Mutating a nanobody against a type III secretion chaperone

The target is a CesD/SycD/LcrH family type III secretion system chaperone from Pseudomonadota.

Target sequence: MSLNTEETMNLSDTFKQLRADLEALPSSKRLTFTDTEAIYSIAYNLVAQGHYEEGLRRFAILTLYRPTEAKYLAGLAVCNQMLGRYDFAIGNFAFAANIEPGKPEYLLNIAECEILKKDYVAARETLEAVIAFCKEKGGFDAIRERAEAMLAFVFKGVESAQC

Starting nanobody, numbered sequentially along the chain: QVQLQESGGGLVQAGGSLRLSCAASGNISSFLRMGWYRQAPGKEREFVAGILIAGFINYADSVKGRFTISRDNAKNTVYLQMNSLKPEDTAVYYCAVRVLTALLRDSDNRYWGQGTQVTVSS

Computed backbone of the complex, before any changes:
């Protein structure tokens, strides 16, 4: 490995390299949308059965081939979360949120990961931002109520640690 | 590796305004969160305002309506416009960011600025 290769690569550079590699393949060897959706169905069922390692591998392939498909990123995130890899899950949900910015659900998922890693300061900030969004936009009452319930849990956790 | 450069602090009369800036440099592809925190003498550090991924914004109740957070993505800079300043706003203000540097790597890259003093005289 060349010196400092990992230090000079970032998310944008990684995506550019992966996309370039995929685009260099002959069209007869590329996965079609139908192919990726078939893999998605398999991965979804693996997750439903609790087979998170197997699901993770499929969702990793899916995000490699379709890096801007939010549901593939969300699937990858769920697998990482269930495997206890919360920082990876947060990053995956964050990219899904950038693709679909009008969906506060991804930030709820981020907050859940923050709670699981016991980063209650971050969780509070995330949940308060979701609540503010839901109040401003309207039509997100169920999401807002869930965020408020999670926030109440976070406040009880912080109070216990302070005492 | 990310470096944060804060600016814009100083002394101001009550009722006045200041604009804080925080420029982030280094290997950044996206922000999970950028925010401002403050610590007054003898008090714990508290959240002031934040911009999260996808543009979600939150303010502490004590500054809502008086402070405005904004971001310039081209410059990787977050701003805090502070209006109608009160002596209670006197504190050291810290910029903090968490950035995403690689999709397939650990995303826990949290950085803090050194802080800038804001003093509001009565």

All structures here are computed, so every effect on binding is a prediction rather than a measurement.

Problem 1. Does L52R/I53V/N58S/L103R hurt the nanobody's binding?

Solution. Yes, predicted binding suffers badly. Binder Leu52 originally rests against target Leu107, Thr126 and Ala129, a largely nonpolar patch that may reject arginine. Binder Asn58 also had a hydrogen bond to target Glu128. The variant cannot be placed reliably, and no single mutation can be blamed.

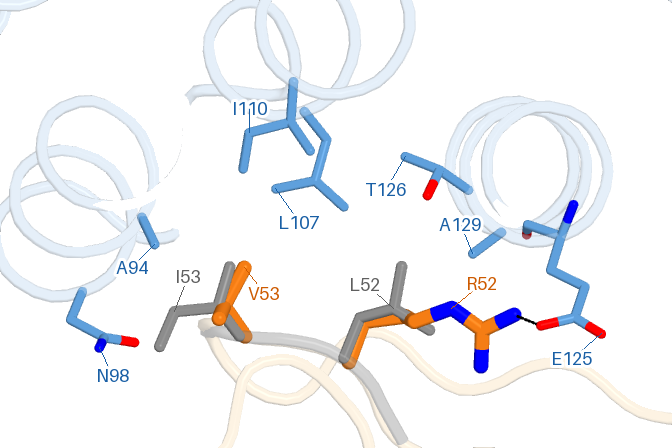
L52R/I53V near target Ala94, Leu107 and Ala129, with old side chains gray, new ones orange and target residues blue. Each close-up shows one of several predicted models, with close polar atoms joined by dashes; the discussion ignores those that don't recur across predictions.

Problem 2. Is binding impaired by S29W/L52W?

Solution. Yes, severely, in the model. Binder Trp29 reaches target Glu7, and Trp52 keeps the leucine's partners, but the nanobody shifts. Tryptophan's bulk may be responsible, though the contacts alone do not explain the loss.

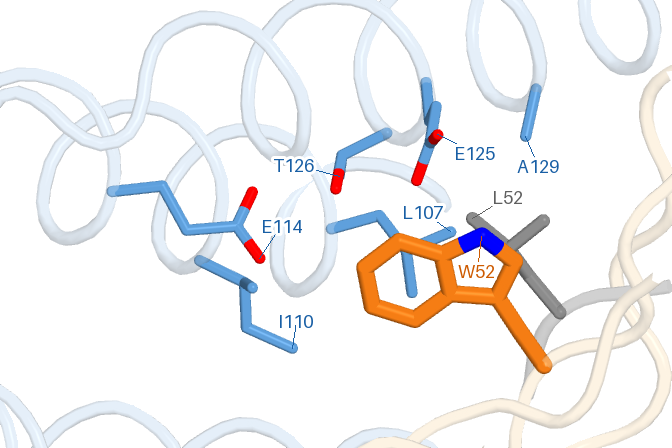
L52W beside target Leu107, Thr126 and Ala129.

Problem 3. Would swapping the parent sequence, our best so far, for the T101W variant improve our hit?

Solution. No, a setback is predicted. Binder Thr101 in CDR3 only grazes target Asn10, and in the altered pose tryptophan only grazes target Asp87. The large ring apparently finds nowhere to settle.

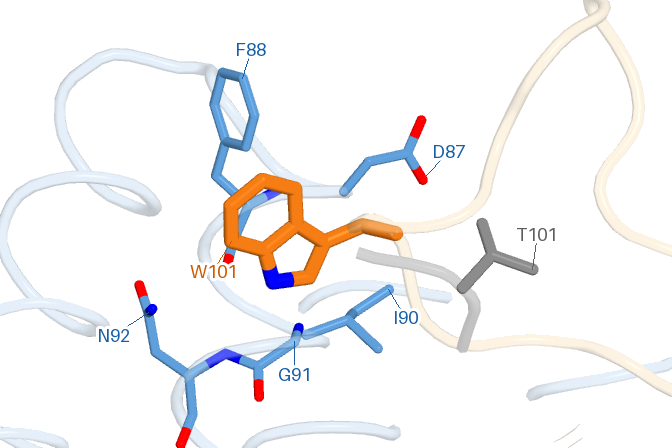
T101W near target Asp87 and Ile90, with the old binder overlaid on the new pose.

Problem 4. Does L52R/A54Y/F56E/L103F hurt binding?

Solution. Yes, the predicted loss is large, and no dependable pose emerges. In the parent sequence, Phe56 lies against target Pro104, Leu107, Ala129 and Phe133. Putting charges at both 52 and 56 plausibly spoils this hydrophobic packing.

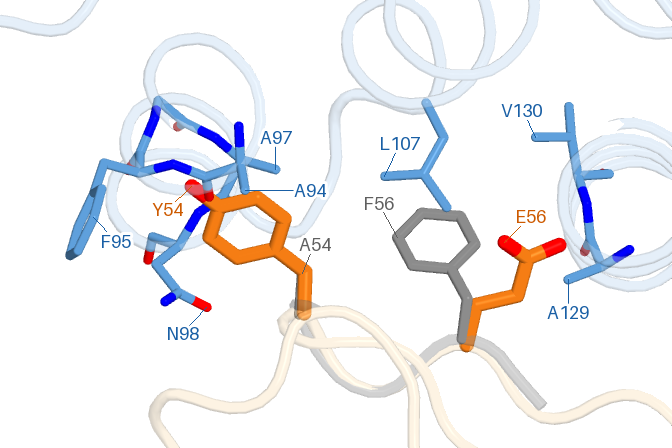
A54Y/F56E near target Ala97, Asn98 and Leu107, with the variant overlaid on the earlier pose.

Problem 5. Is binding impaired by S30T/F56M/R98K/R105W?

Solution. Yes, it is expected to be much weaker. This step replaces the binder's Phe56 ring and its Arg98, which forms a salt bridge with target Asp119. Methionine and lysine keep the general chemistry, so shape may matter, but the new pose is too uncertain to tell.

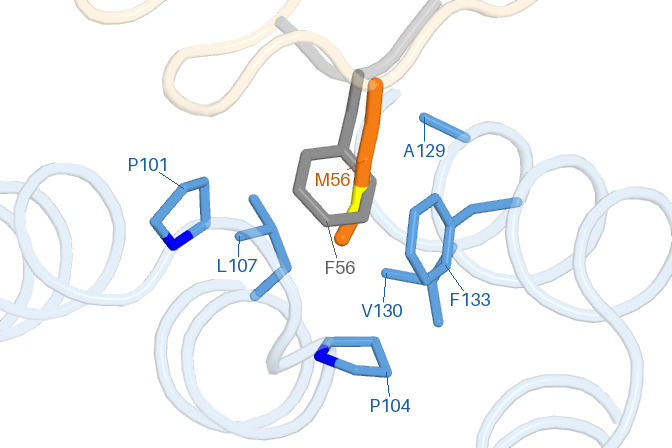
F56M among target Pro104, Leu107 and Phe133.

Problem 6. Would L32S/L103M improve on the parent sequence?

Solution. No, it is a major computed setback. Binder Leu32 contacts target Ile90, and binder Leu103 contacts target Phe15, whereas neither replacement holds a lasting contact. Binder Ile53 also leaves target Asn98. Lost hydrophobic burial is a likely cause.

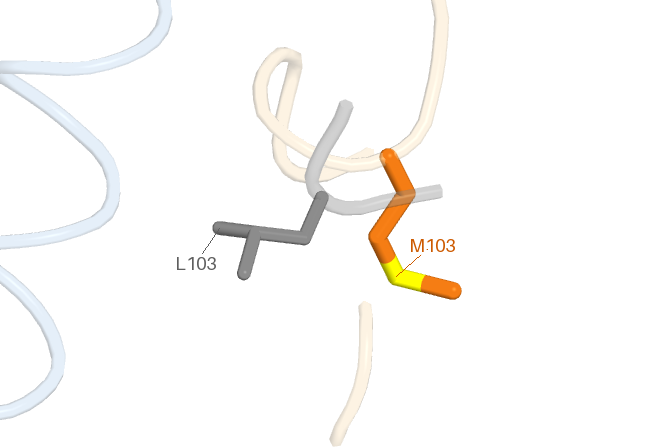
L103M with the old binder overlaid on the new pose and no target residue near enough to draw.

Problem 7. Does I53E hurt binding?

Solution. Yes, modelled binding weakens. Binder Ile53 sits against target Ala94 and Asn98, while glutamate sits against Ala94 and Ile110, probably poor company for a charge. Binder Leu52 also loses target Thr126, and a new salt bridge from binder Arg98 to target Glu114 does not compensate.

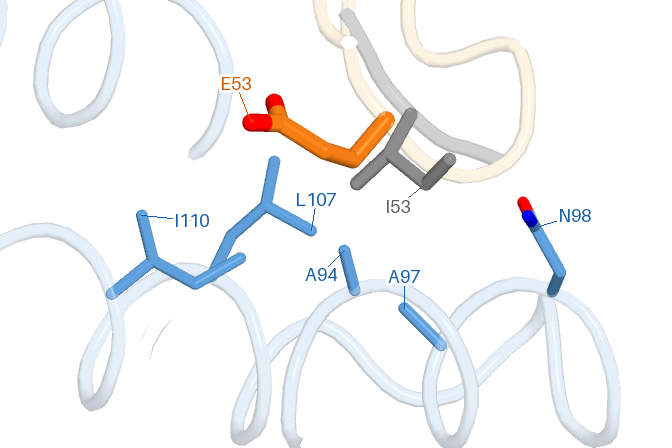
I53E beside target Ala94, Asn98 and Ile110.

Problem 8. Is binding impaired by L32N/A54Y?

Solution. Yes, the prediction is far poorer, with no trustworthy pose. Binder Ala54 fits against target Ala97 and Pro101, with a backbone hydrogen bond to target Asn98, so tyrosine may lack room. Polar Asn32 may also be a poor partner for target Ile90.

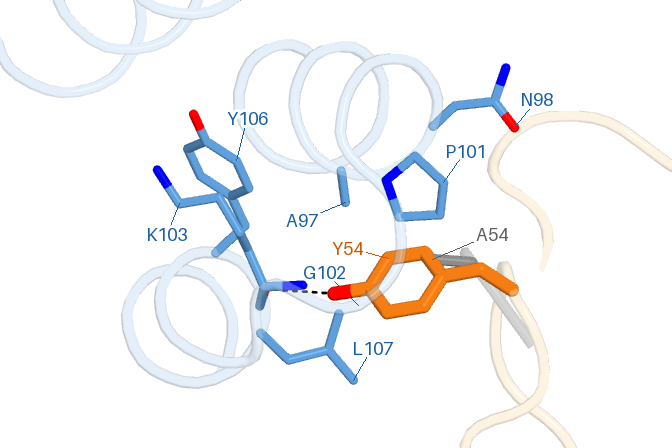
A54Y near target Ala97, Asn98 and Pro101.

Problem 9. Would adopting S30G/L32I/L52N/I57Y improve our hit?

Solution. No, predicted binding falls sharply, and the variant's placement is unresolved. Asparagine at binder position 52 may suit target Leu107 and Ala129 poorly, although the other mutations could contribute.

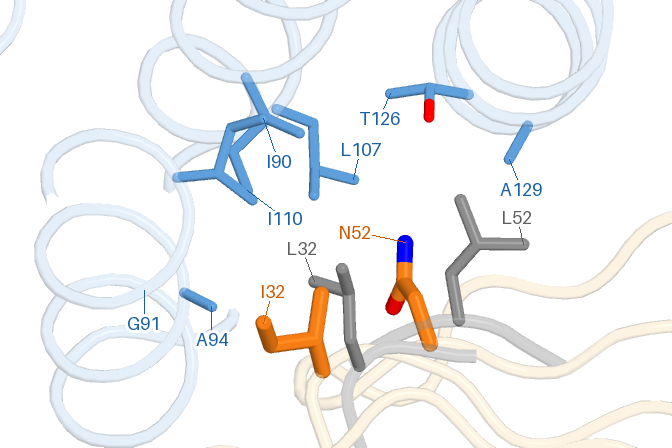
L52N/L32I near target Ile90, Leu107 and Ala129.

Problem 10. Does L52F hurt binding?

Solution. No, it is predicted to help. Binder Phe52 keeps target Leu107, Thr126 and Ala129 and adds Glu125. As the pose adjusts, binder Phe56 gains target Pro101, and binder Arg98 moves its salt bridge from target Asp119 to Glu114. The ring seems to fill the patch better in this background. The variant becomes the parent sequence.

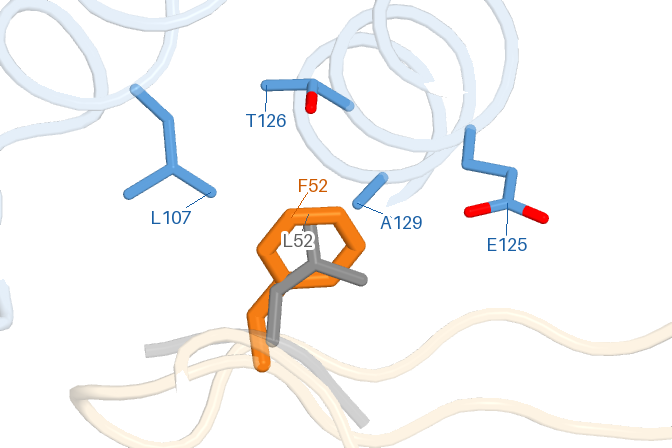
L52F beside target Leu107, Glu125, Thr126 and Ala129.

Problem 11. Is binding impaired by A54G/D108N?

Solution. Not at all; computed binding is enhanced. Binder Gly54 gives up alanine's packing and the hydrogen bond to target Asn98, while binder position 108 has no stable contact before or after. Glycine may let CDR2 relax, or shedding a negative charge may suit the acidic site, but the contacts do not explain the gain. Both mutations carry forward.

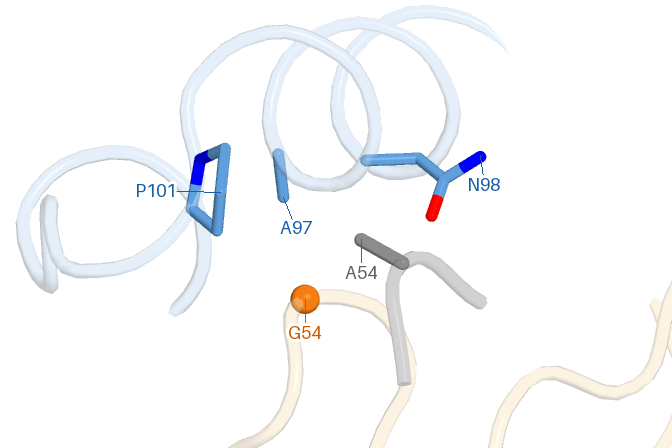
A54G near target Ala97, Asn98 and Pro101.

Problem 12. Would swapping the parent sequence for F52Y/F56S/A102G/R110T improve our hit?

Solution. No, a large setback is expected. Binder Ser56 merely brushes the hydrophobic surface that phenylalanine covered, Thr110 loses arginine's salt bridge to target Glu125, and Gly102 loses alanine's contact with target Phe88. These losses probably outweigh a new hydrogen bond from binder Tyr52 to the backbone of target Glu125.

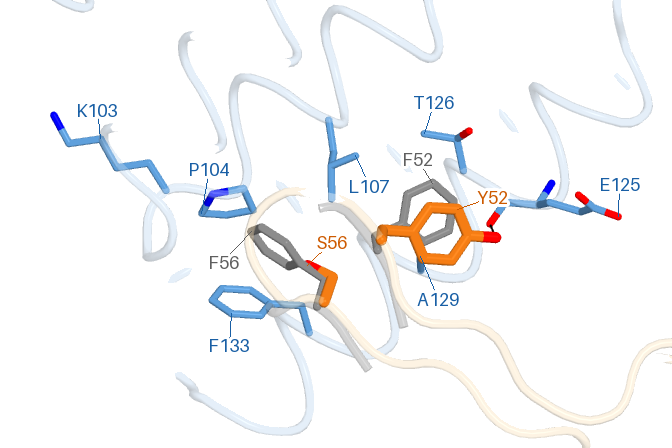
F52Y/F56S among target Leu107, Glu125 and Phe133.

Problem 13. Does S30G/R33S/I53V/T101V hurt binding?

Solution. No, it helps in the model, even though binder Ser33 gives up arginine's salt bridge to target Glu125. Binder Val53 keeps target Ala94, Val101 trades a hydrogen bond to target Asp87 for packing, and Gly30 makes no lasting contact. Binder Gly54 gains a backbone-to-backbone hydrogen bond with target Gly102, perhaps reflecting a better-seated CDR2. No mutation earns individual credit, and all join the parent sequence.

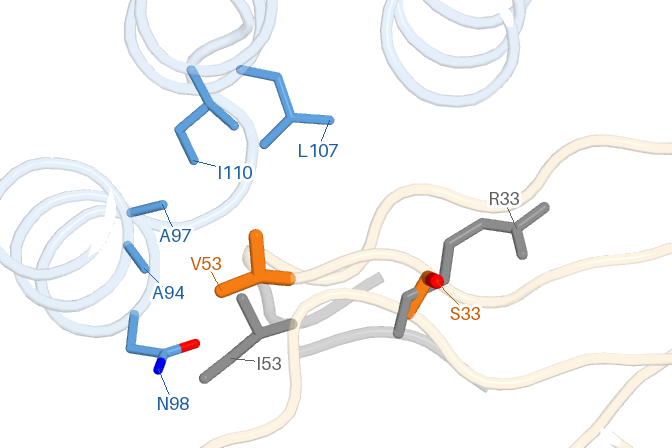
I53V/R33S with target Ala94, Asn98 and Ile110, the old binder overlaid on the new pose.

Problem 14. Is binding impaired by F52I/V53K/F56Y/L100R?

Solution. Yes, heavily, by prediction, and no credible pose remains. In the parent sequence, Val53 touches target Ala94, and Leu100 covers target Ile90 and Gly91. Long, charged replacements probably suit neither nonpolar spot.

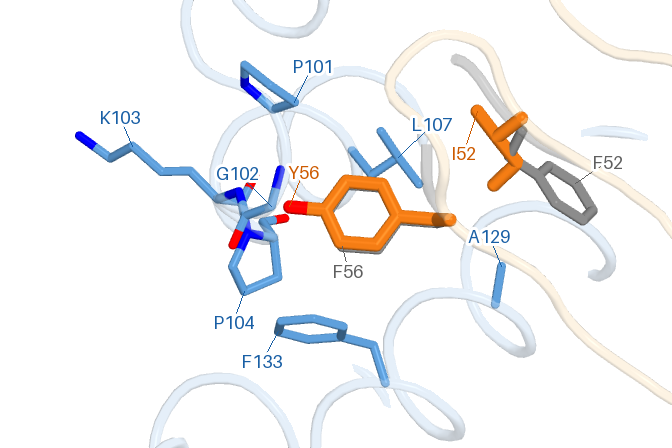
F56Y/F52I near target Pro104, Leu107 and Phe133, with the variant overlaid on the earlier pose.

Problem 15. Would adopting F52L improve our hit?

Solution. No, it is predicted to be a lateral change. Binder Leu52 adds target Leu107 and Thr126 to its partners, and binder Ser33 gains a hydrogen bond to target Glu125, but the backbone bond to target Gly102 disappears. These effects may cancel, suggesting that phenylalanine's earlier advantage depends on its surroundings. The parent sequence keeps Phe52.

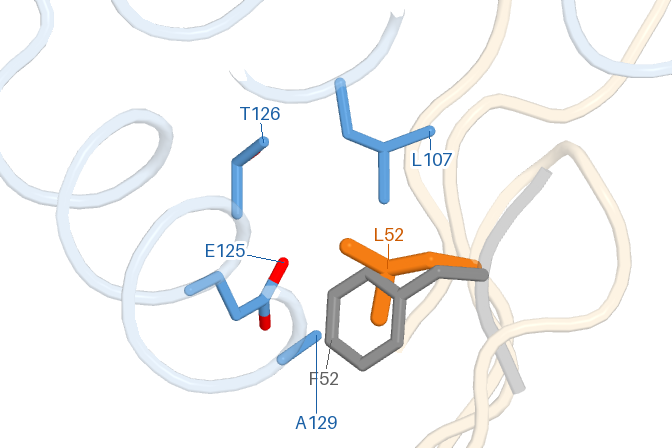
F52L beside target Leu107, Glu125, Thr126 and Ala129.

Problem 16. Does V53M/G54A/F56Y/R98N hurt binding?

Solution. Yes, modelled binding drops steeply. Binder Arg98 forms a salt bridge with target Glu114, leans on target Ala122 and hydrogen-bonds to target Thr126, whereas the shorter, neutral asparagine scarcely reaches the surface. Binder Met53, Ala54 and Tyr56 all find contacts, though the bond to target Gly102 is lost. Removing the arginine is a plausible cause, but this step does not isolate it.

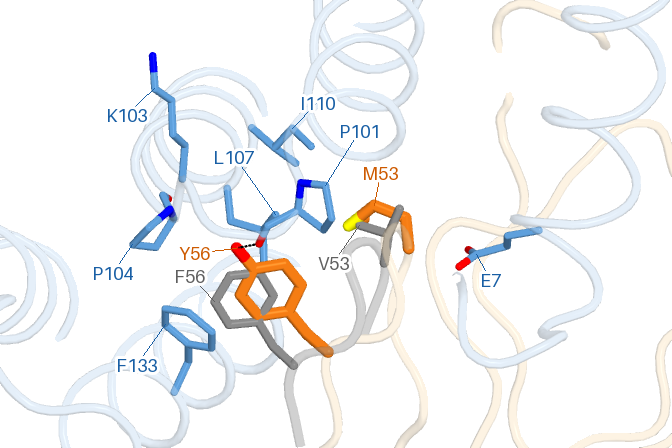
F56Y/V53M near target Pro101, Leu107, Ile110 and Phe133.

The best design comes from step 13 and carries S30G/R33S/L52F/I53V/A54G/T101V/D108N. It is predicted to bind far better than the start, with a confidently modelled interface.

Final sequence: QVQLQESGGGLVQAGGSLRLSCAASGNISGFLSMGWYRQAPGKEREFVAGIFVGGFINYADSVKGRFTISRDNAKNTVYLQMNSLKPEDTAVYYCAVRVLVALLRDSNNRYWGQGTQVTVSS

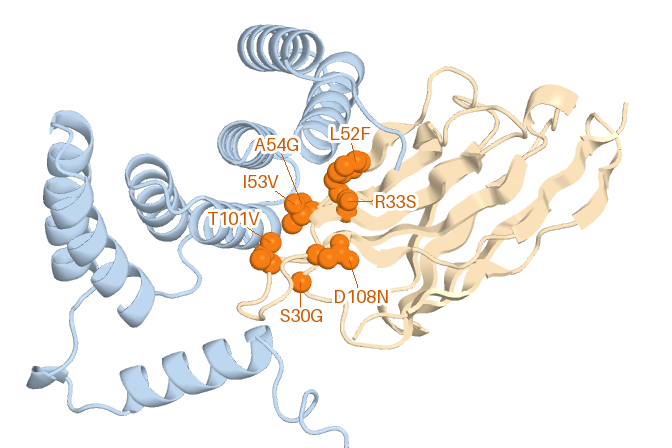
The whole final complex, with the target pale blue, the binder pale orange and side chains that differ from the start as orange spheres.

The predictions favor a binder with a hydrophobic, closely fitted CDR2. Position 52 takes phenylalanine or leucine against target Glu125 and Ala129, and Phe56 covers target Pro104, Leu107 and Phe133. Between them, a modest nonpolar side chain at 53 meets target Ala94, and Gly54 bonds to the backbone of target Gly102.

Around that core, the favored design keeps leucines at 32 and 100 against target Ile90. It answers the target's acidic residues with Arg98 for target Glu114, and with Arg110 and framework Tyr37 for target Glu125. Binder Arg33 appears dispensable.

The predictions argue directly against glutamate at binder position 53 and tryptophan at 101. Less certainly, because the mutations come in groups, they discourage charged or small polar side chains at 32, 52, 56 and 100, bulk at 54, and removal of Arg98 or Arg110.